Biochemist: The target is the ribbon-helix-helix protein CopG domain-containing protein, from Archaea. The surface our 80-residue minibinder is meant to cover is mostly helical, with leucines and other nonpolar side chains set among many glutamates and a few lysines. These are the two chains.
Target: MSTKRVNFRLPEELVTQADIAAEVTHKNRTEILIEALREYLAELEAEEEFKETVVEFYLEDHIEFDALVSIIGRQDAESIQASKEVLNHGDELAEKLTDL
Starting binder: SASEERRRRRLRRAVREVVEENREKLEEKTGASEEEVREVAELVGELMADNPEKFGGIAERPGILYKLVKALLRRARRRR

Structural biologist: On the target, that surface runs along Glu48 to Asp61 and Ile72 to Leu100. Every pose and every ranking we discuss is a structure model's prediction, and none has been tested at the bench. For the starting binder the model settles on no reliable placement, so we can't say what its side chains touch.

Biochemist: Then the first round begins without known contacts. It is p.Glu39Ile, in the binder's helix 2, trading an acid for a nonpolar side chain. How does it fare?

Structural biologist: It ranks about level with the start, which stays the running best. Ile39 is now placed against the target's Leu97, a sensible nonpolar pairing, but one such contact is probably too little to lift the whole design.

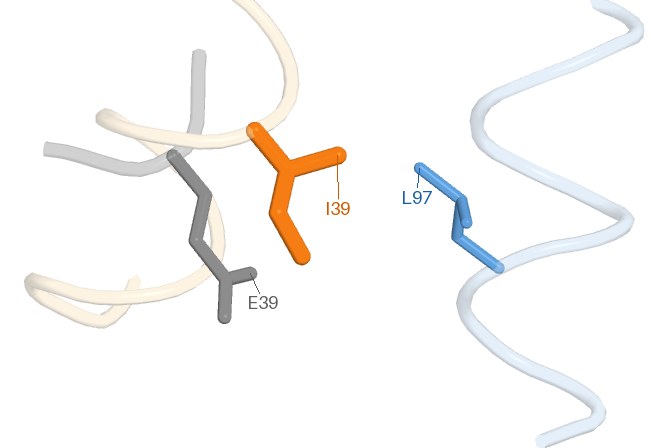
p.Glu39Ile on the binder, with the old side chain in gray, the new one in orange and the target's Leu97 in blue. Throughout, dashed lines are the polar contacts of just the one model drawn; the text counts only contacts that most of the models share.

Biochemist: Next is p.Phe55Gln in helix 3, an aromatic ring exchanged for a polar amide. The old contacts are again unknown. Does the swap matter?

Structural biologist: The score hardly moves, and the start is kept. Gln55 has no dependable placement either, so there are no contacts from which to draw a reason.

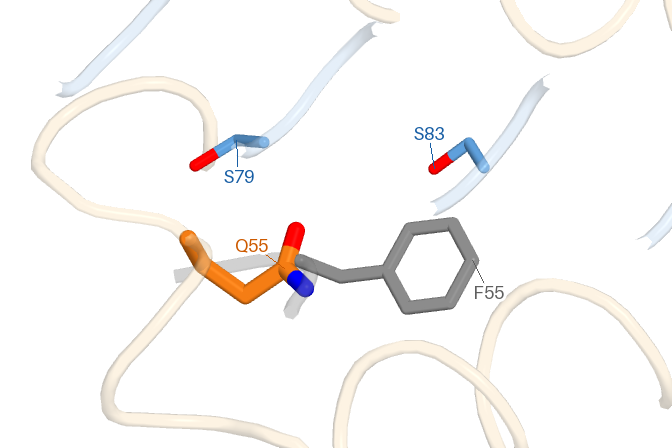
p.Phe55Gln on the binder, near the target's Ser79 and Ser83.

Biochemist: The following round is p.Leu68Ile in helix 4, one nonpolar side chain for another of the same size. Leu68 has no reliable contacts yet. What happens?

Structural biologist: In silico it performs on a par with the start, so nothing is carried forward. The pose stays unsettled; the change is mild chemically, which may be why the score doesn't respond.

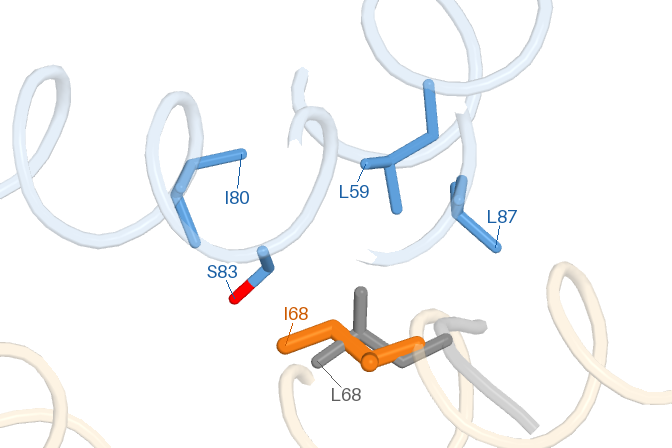
p.Leu68Ile on the binder, near the target's Leu59, Ile80, Ser83 and Leu87.

Biochemist: And p.Arg75Lys, also in helix 4? It keeps the positive charge, and the old residue's partners are unknown.

Structural biologist: No real difference by the score, and the running best is unchanged. Lys75 isn't placed with confidence. With the charge preserved, a small effect is unsurprising.

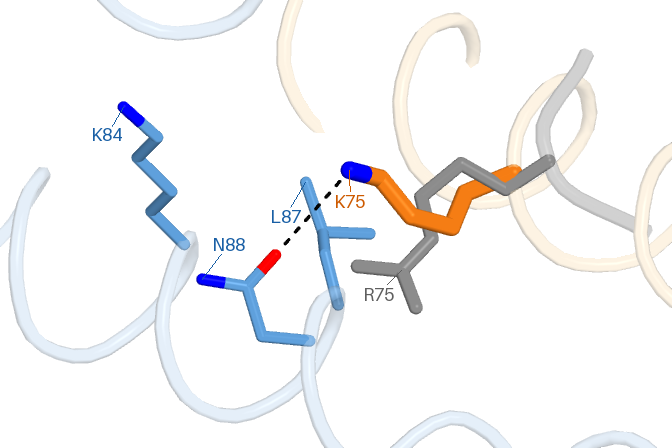
p.Arg75Lys on the binder, near the target's Lys84, Leu87 and Asn88.

Biochemist: Now three swaps together: p.Leu47Arg + p.Ile64Tyr + p.Ala71Val. Residue 47 is in helix 2, the other two in helix 4, and none has a known contact beforehand. Where does the trio rank?

Structural biologist: Far higher than the start, so it becomes the running best with all three edits. The binder now has a defined pose. Arg47 lies against the target's His89 and forms a salt bridge with Glu92. Tyr64 covers Lys51, Glu52, Val55, Ile72, Asp76 and Ile80, while Val71 meets Leu59, Glu60 and Leu87. Charge pairing and added nonpolar surface probably both help, but this round can't divide the credit.

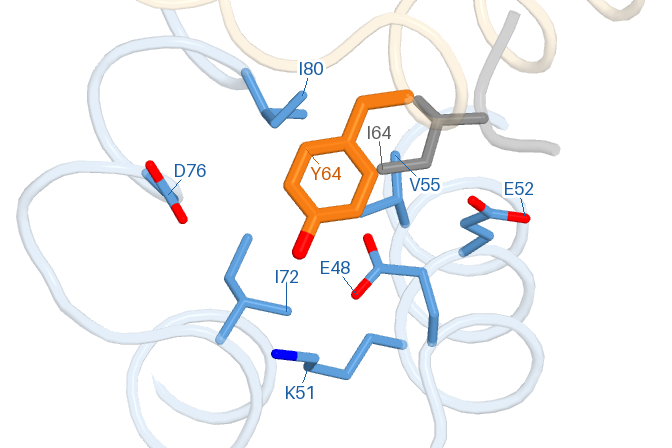
p.Ile64Tyr on the binder, with the target's Glu48, Lys51, Glu52, Val55, Ile72, Asp76 and Ile80.

Biochemist: On that background comes p.Ala76Arg. Ala76, in helix 4, rests on the target's Leu93 and Leu97. Does a long, charged side chain fit there?

Structural biologist: It is tolerated: the rank is about the same, and Ala76 stays. Arg76 touches Ala94 and Leu97. Elsewhere Arg47 gains Val86, while Glu35, Val40 and Leu72 each lose a contact, so gains and losses may roughly cancel.

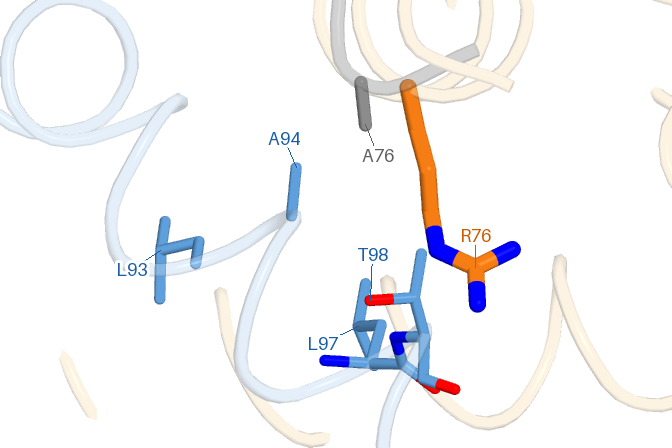
p.Ala76Arg on the binder, with the target's Leu93, Ala94, Leu97 and Thr98.

Biochemist: Then p.Lys67Leu, in helix 4. Lys67 lies along Glu52 and Glu56 and makes a salt bridge with Glu56. What does a nonpolar replacement do?

Structural biologist: It ranks lower, so Lys67 is retained. Leu67 still touches both glutamates and adds Val55, but it offers those acids nothing polar, which is the likely cost.

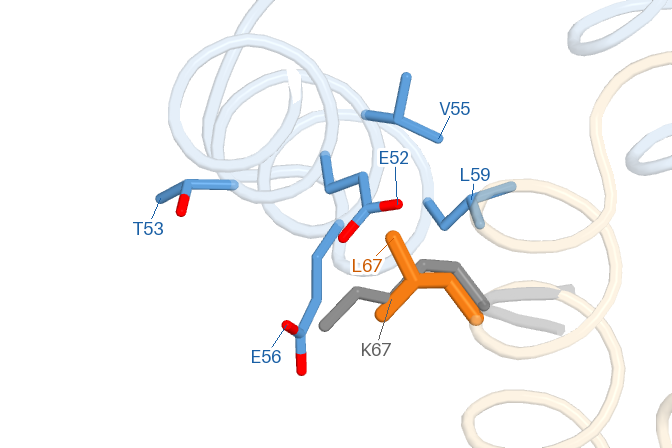
p.Lys67Leu on the binder, with the target's Glu52, Thr53, Val55, Glu56 and Leu59.

Biochemist: Another helix 4 trio: p.Tyr64Leu + p.Leu68Phe + p.Arg79Asn. Tyr64 has its broad set of six contacts, Leu68 touches Leu59, Ser83 and Leu87, and Arg79 lies on Gly90 and pairs with Asp91. The result?

Structural biologist: The modelled interaction gets much weaker, and the set is dropped. Leu64 keeps only Glu52 and Val55, Phe68 holds the same three residues as before, and Asn79 merely grazes Ala94. The lost tyrosine surface and lost salt bridge are both plausible causes, though the round doesn't separate them.

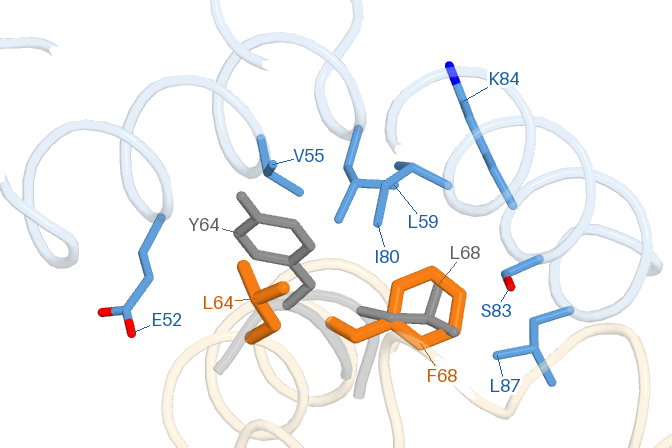
p.Tyr64Leu and p.Leu68Phe on the binder, with the target's Glu52, Val55, Leu59, Ile80, Ser83, Lys84 and Leu87.

Biochemist: Next, p.Leu43Glu + p.Arg75Pro + p.Arg79Leu. Leu43, in helix 2, touches Leu93. In helix 4, Arg75 hydrogen-bonds to the backbone of Leu59, pairs with Asp61 and touches Leu87, while Arg79 still has Gly90 and Asp91. How does this one do?

Structural biologist: It is inferior by the score, and the running best stands. None of the three new residues keeps a lasting contact with the target. Two positive charges facing acids are gone, and proline tends to disrupt helices; any of the three swaps could be responsible.

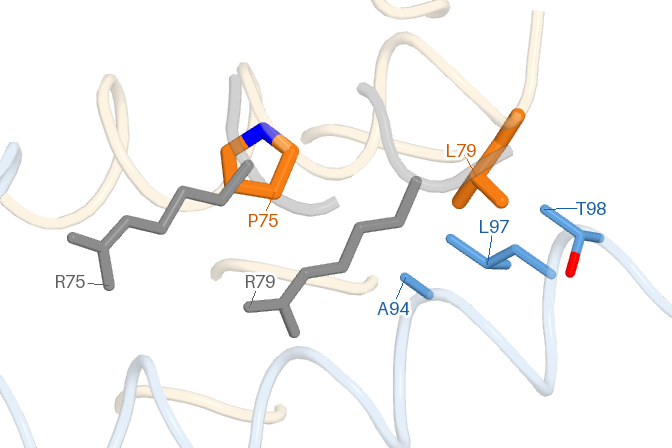
p.Arg75Pro and p.Arg79Leu, with the old binder laid onto the new pose and the target's Ala94, Leu97 and Thr98 shown.

Biochemist: The next round tests position 64 alone, p.Tyr64Lys, against the same six contacts on the target: Lys51, Glu52, Val55, Ile72, Asp76 and Ile80. Could a lysine serve, with two acids nearby?

Structural biologist: It underperforms badly in silico, and Tyr64 remains. The model no longer places the binder reliably. Lysine has no aromatic ring to spread over Val55, Ile72 and Ile80, and it brings a positive charge near Lys51.

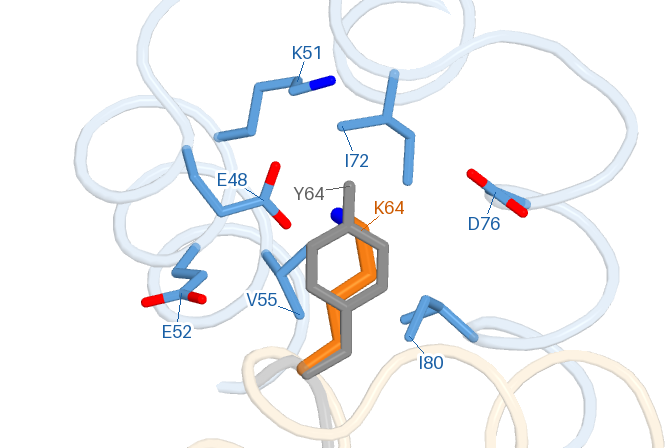
p.Tyr64Lys, laid onto the earlier design's pose, with the target's Glu48, Lys51, Glu52, Val55, Ile72, Asp76 and Ile80.

Biochemist: Three nonpolar changes follow: p.Leu43Ile + p.Ile58Trp + p.Leu68Val. Leu43 touches Leu93. Ile58, in helix 3, rests on Ile80 and its backbone hydrogen-bonds to Ser79. Leu68 holds Leu59, Ser83 and Leu87. Better or worse?

Structural biologist: Worse, plainly, so none is adopted. Ile43 adds Lys96 to Leu93, and Trp58 touches Ser79 and Ile80 but loses the backbone hydrogen bond. Val68, a smaller side chain, no longer reaches Leu87. That lost contact may contribute, but the edits came as a set.

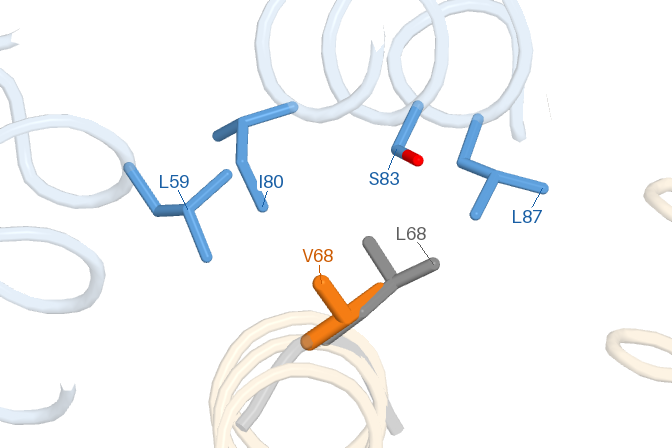
p.Leu68Val on the binder, with the target's Leu59, Ile80, Ser83 and Leu87.

Biochemist: Now p.Arg74Lys in helix 4, where Arg74 forms a salt bridge with Glu56. Does the type of positive residue matter?

Structural biologist: Apparently not much: the two rank about equally, and Arg74 is kept. Lys74 pairs with both Glu56 and Glu60. Either residue supplies the charge these acids call for.

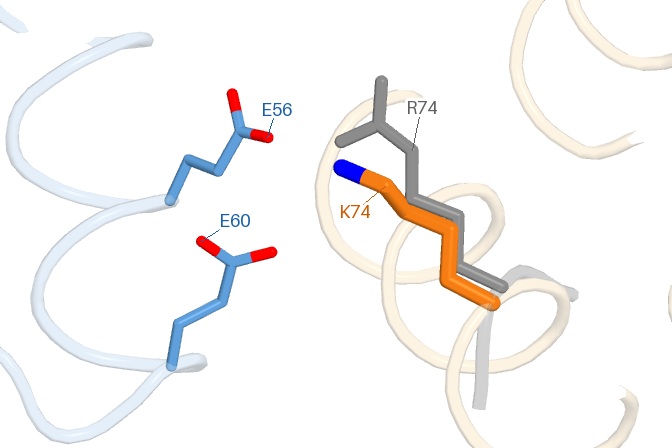
p.Arg74Lys on the binder, with the target's Glu56 and Glu60.

Biochemist: Position 67 comes up again, as p.Lys67Gln. The lysine touches Glu52 and Glu56 and has its salt bridge with Glu56. What follows from removing the charge but keeping a polar group?

Structural biologist: A large gain: it ranks far higher and becomes the new running best. Gln67 still touches both glutamates, without the salt bridge. Nearby, Arg75 gains a salt bridge with Glu60, though several other contacts come and go. An uncharged polar side chain seems to suit this spot, but the contacts don't explain so large an effect.

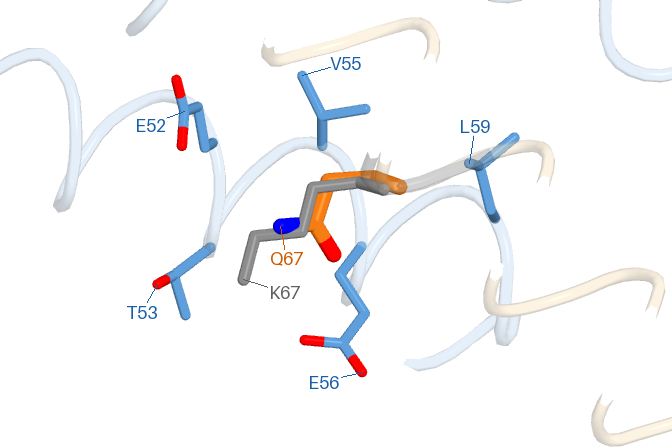
p.Lys67Gln on the binder, with the target's Glu52, Thr53, Val55, Glu56 and Leu59.

Biochemist: With Gln67 in place, p.Tyr64Ile restores the starting residue at 64. Tyr64 still covers its six target residues. Is it needed now?

Structural biologist: By the score, yes: the isoleucine version is greatly inferior, and Tyr64 stays. The binder loses its dependable placement. Isoleucine is nonpolar but smaller and not aromatic, so it probably can't cover the same patch.

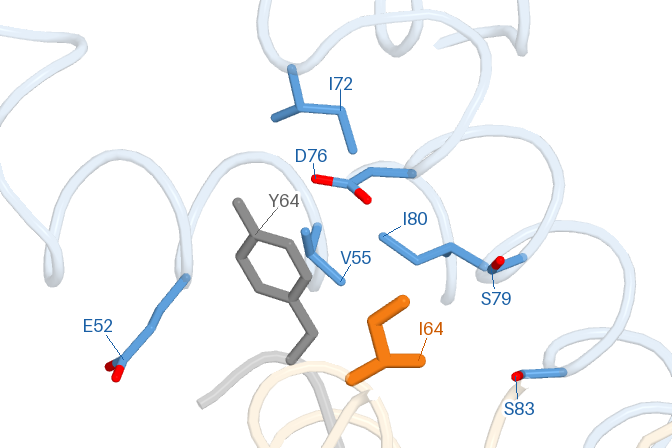
p.Tyr64Ile on the binder, with the target's Glu52, Val55, Ile72, Asp76, Ser79, Ile80 and Ser83.

Biochemist: What about p.Leu72Glu, in helix 4? Leu72 sits between the target's Leu87 and Leu93.

Structural biologist: The modelled interaction weakens greatly, and the edit is rejected. Glu72 keeps Leu87 but loses Leu93, and the whole pose shifts, leaving the binder's Arg61 close to the target's Lys51, like charge near like. A charged acid is a poor match for two leucines.

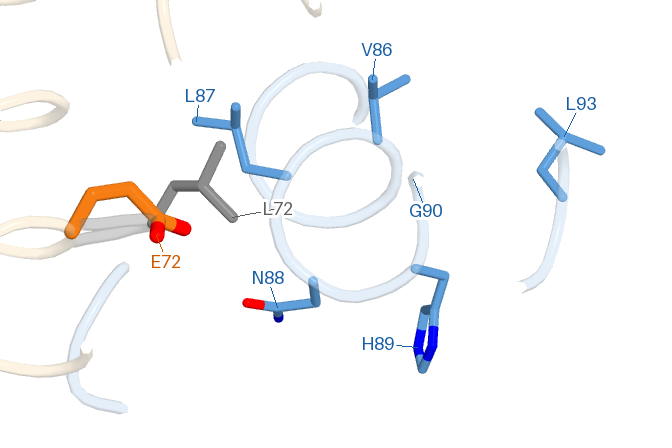
p.Leu72Glu on the binder, with the target's Val86, Leu87, Asn88, His89, Gly90 and Leu93.

Biochemist: Back to position 76 with p.Ala76Leu. The alanine now touches Leu93 and Ala94. Would a larger nonpolar side chain gain from them?

Structural biologist: It gains contacts but not rank, finishing below the running best, so Ala76 is kept. Leu76 reaches Gly90, Leu93, Ala94 and Leu97. Contacts elsewhere are reshuffled, including the loss of Ile58 on Ser83, and nothing in them clearly explains the drop.

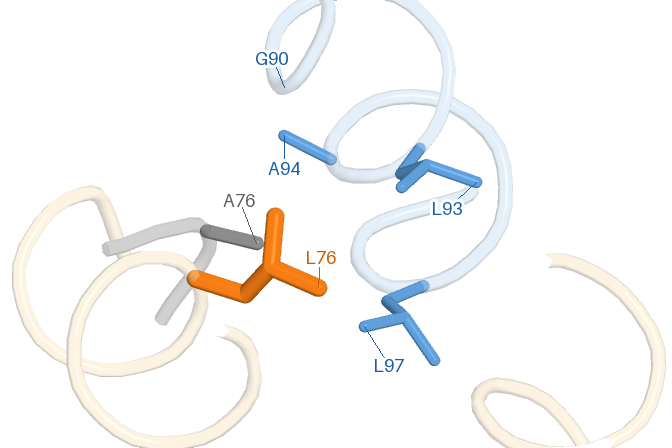
p.Ala76Leu on the binder, with the target's Gly90, Leu93, Ala94 and Leu97.

Biochemist: Next is p.Leu43Phe in helix 2. Leu43 touches Glu92 and Leu93. What does an aromatic ring do there?

Structural biologist: It outperforms the running best, by a plain margin, and replaces it. Phe43 reaches His89, Glu92, Leu93 and Lys96. The larger nonpolar ring probably covers more of this helix, even though Ile58 loses its backbone hydrogen bond to Ser79.

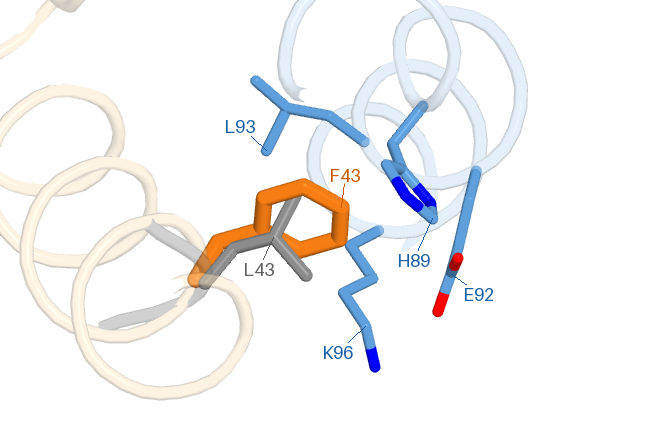
p.Leu43Phe on the binder, with the target's His89, Glu92, Leu93 and Lys96.

Biochemist: Then p.Val40Ile + p.Leu68Lys + p.Lys70Thr. Val40, in helix 2, touches Leu93. In helix 4, Leu68 touches Leu59, Val86 and Leu87, and Lys70 pairs with Glu56. How does that set rank?

Structural biologist: Far lower, so the running best holds. No reliable pose survives. Putting a charge among nonpolar residues at 68 and removing one that faces Glu56 at 70 are both likely harms, but they can't be told apart here.

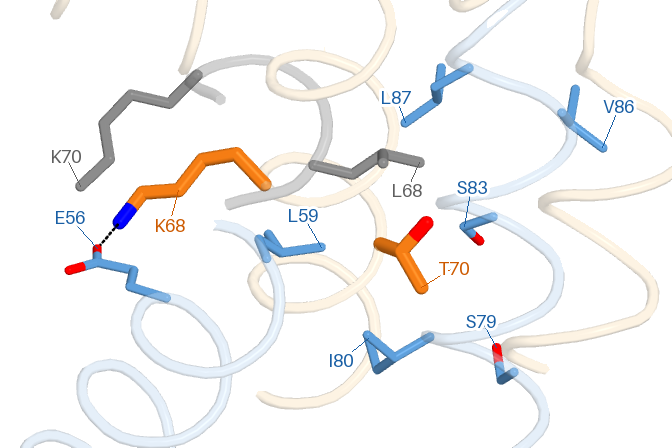
p.Leu68Lys and p.Lys70Thr on the binder, with the target's Glu56, Leu59, Ser79, Ile80, Ser83, Val86 and Leu87.

Biochemist: So which design comes out on top overall?

Structural biologist: The one carrying p.Leu43Phe + p.Leu47Arg + p.Ile64Tyr + p.Lys67Gln + p.Ala71Val. It ranks far above the start, and its predicted pose is confident.
Best binder: SASEERRRRRLRRAVREVVEENREKLEEKTGASEEEVREVAEFVGERMADNPEKFGGIAERPGYLYQLVKVLLRRARRRR

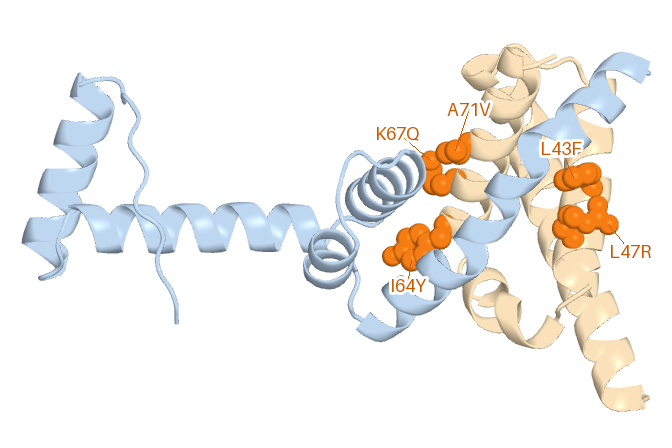
The whole final complex, with the target in pale blue, the binder in pale orange and the side chains that differ from the start as orange spheres.

Biochemist: What, then, does this target want from a binder?

Structural biologist: The predictions favor a binder whose helices 2 and 4 carry most of the interface, with helix 3 in support through Lys54, Phe55 and Ile58. The clearest demand is at 64: keep tyrosine, since lysine and isoleucine each fail alone, and leucine fails in company. At 43 they favor a large nonpolar side chain; phenylalanine beats leucine directly, while glutamate and isoleucine were tried only within losing sets.

Biochemist: And the rest of helix 4?

Structural biologist: Leucine at 72 faces Leu87 and Leu93, and glutamate there is strongly disfavored. Leucine also looks right at 68, between Leu59, Val86 and Leu87, though its losing replacements all came with other edits, and isoleucine was neutral before there was a clear pose. At 67, choose glutamine over lysine or leucine. At 76, alanine is enough: arginine is neutral and leucine costs rank.

Biochemist: Where does positive charge belong?

Structural biologist: Opposite the target's acids: Arg47 by Glu92, Lys70 and Arg74 by Glu56, and Arg79 by Asp91. Lysine does as well as arginine at 74. The cases for 47, 70 and 79 rest on combined edits, so hold them more loosely. Position 67 is the caution, because there the model prefers to give up a salt bridge. Avoid charge against the leucines, avoid shrinking Tyr64, and don't assume that more contacts mean a better rank.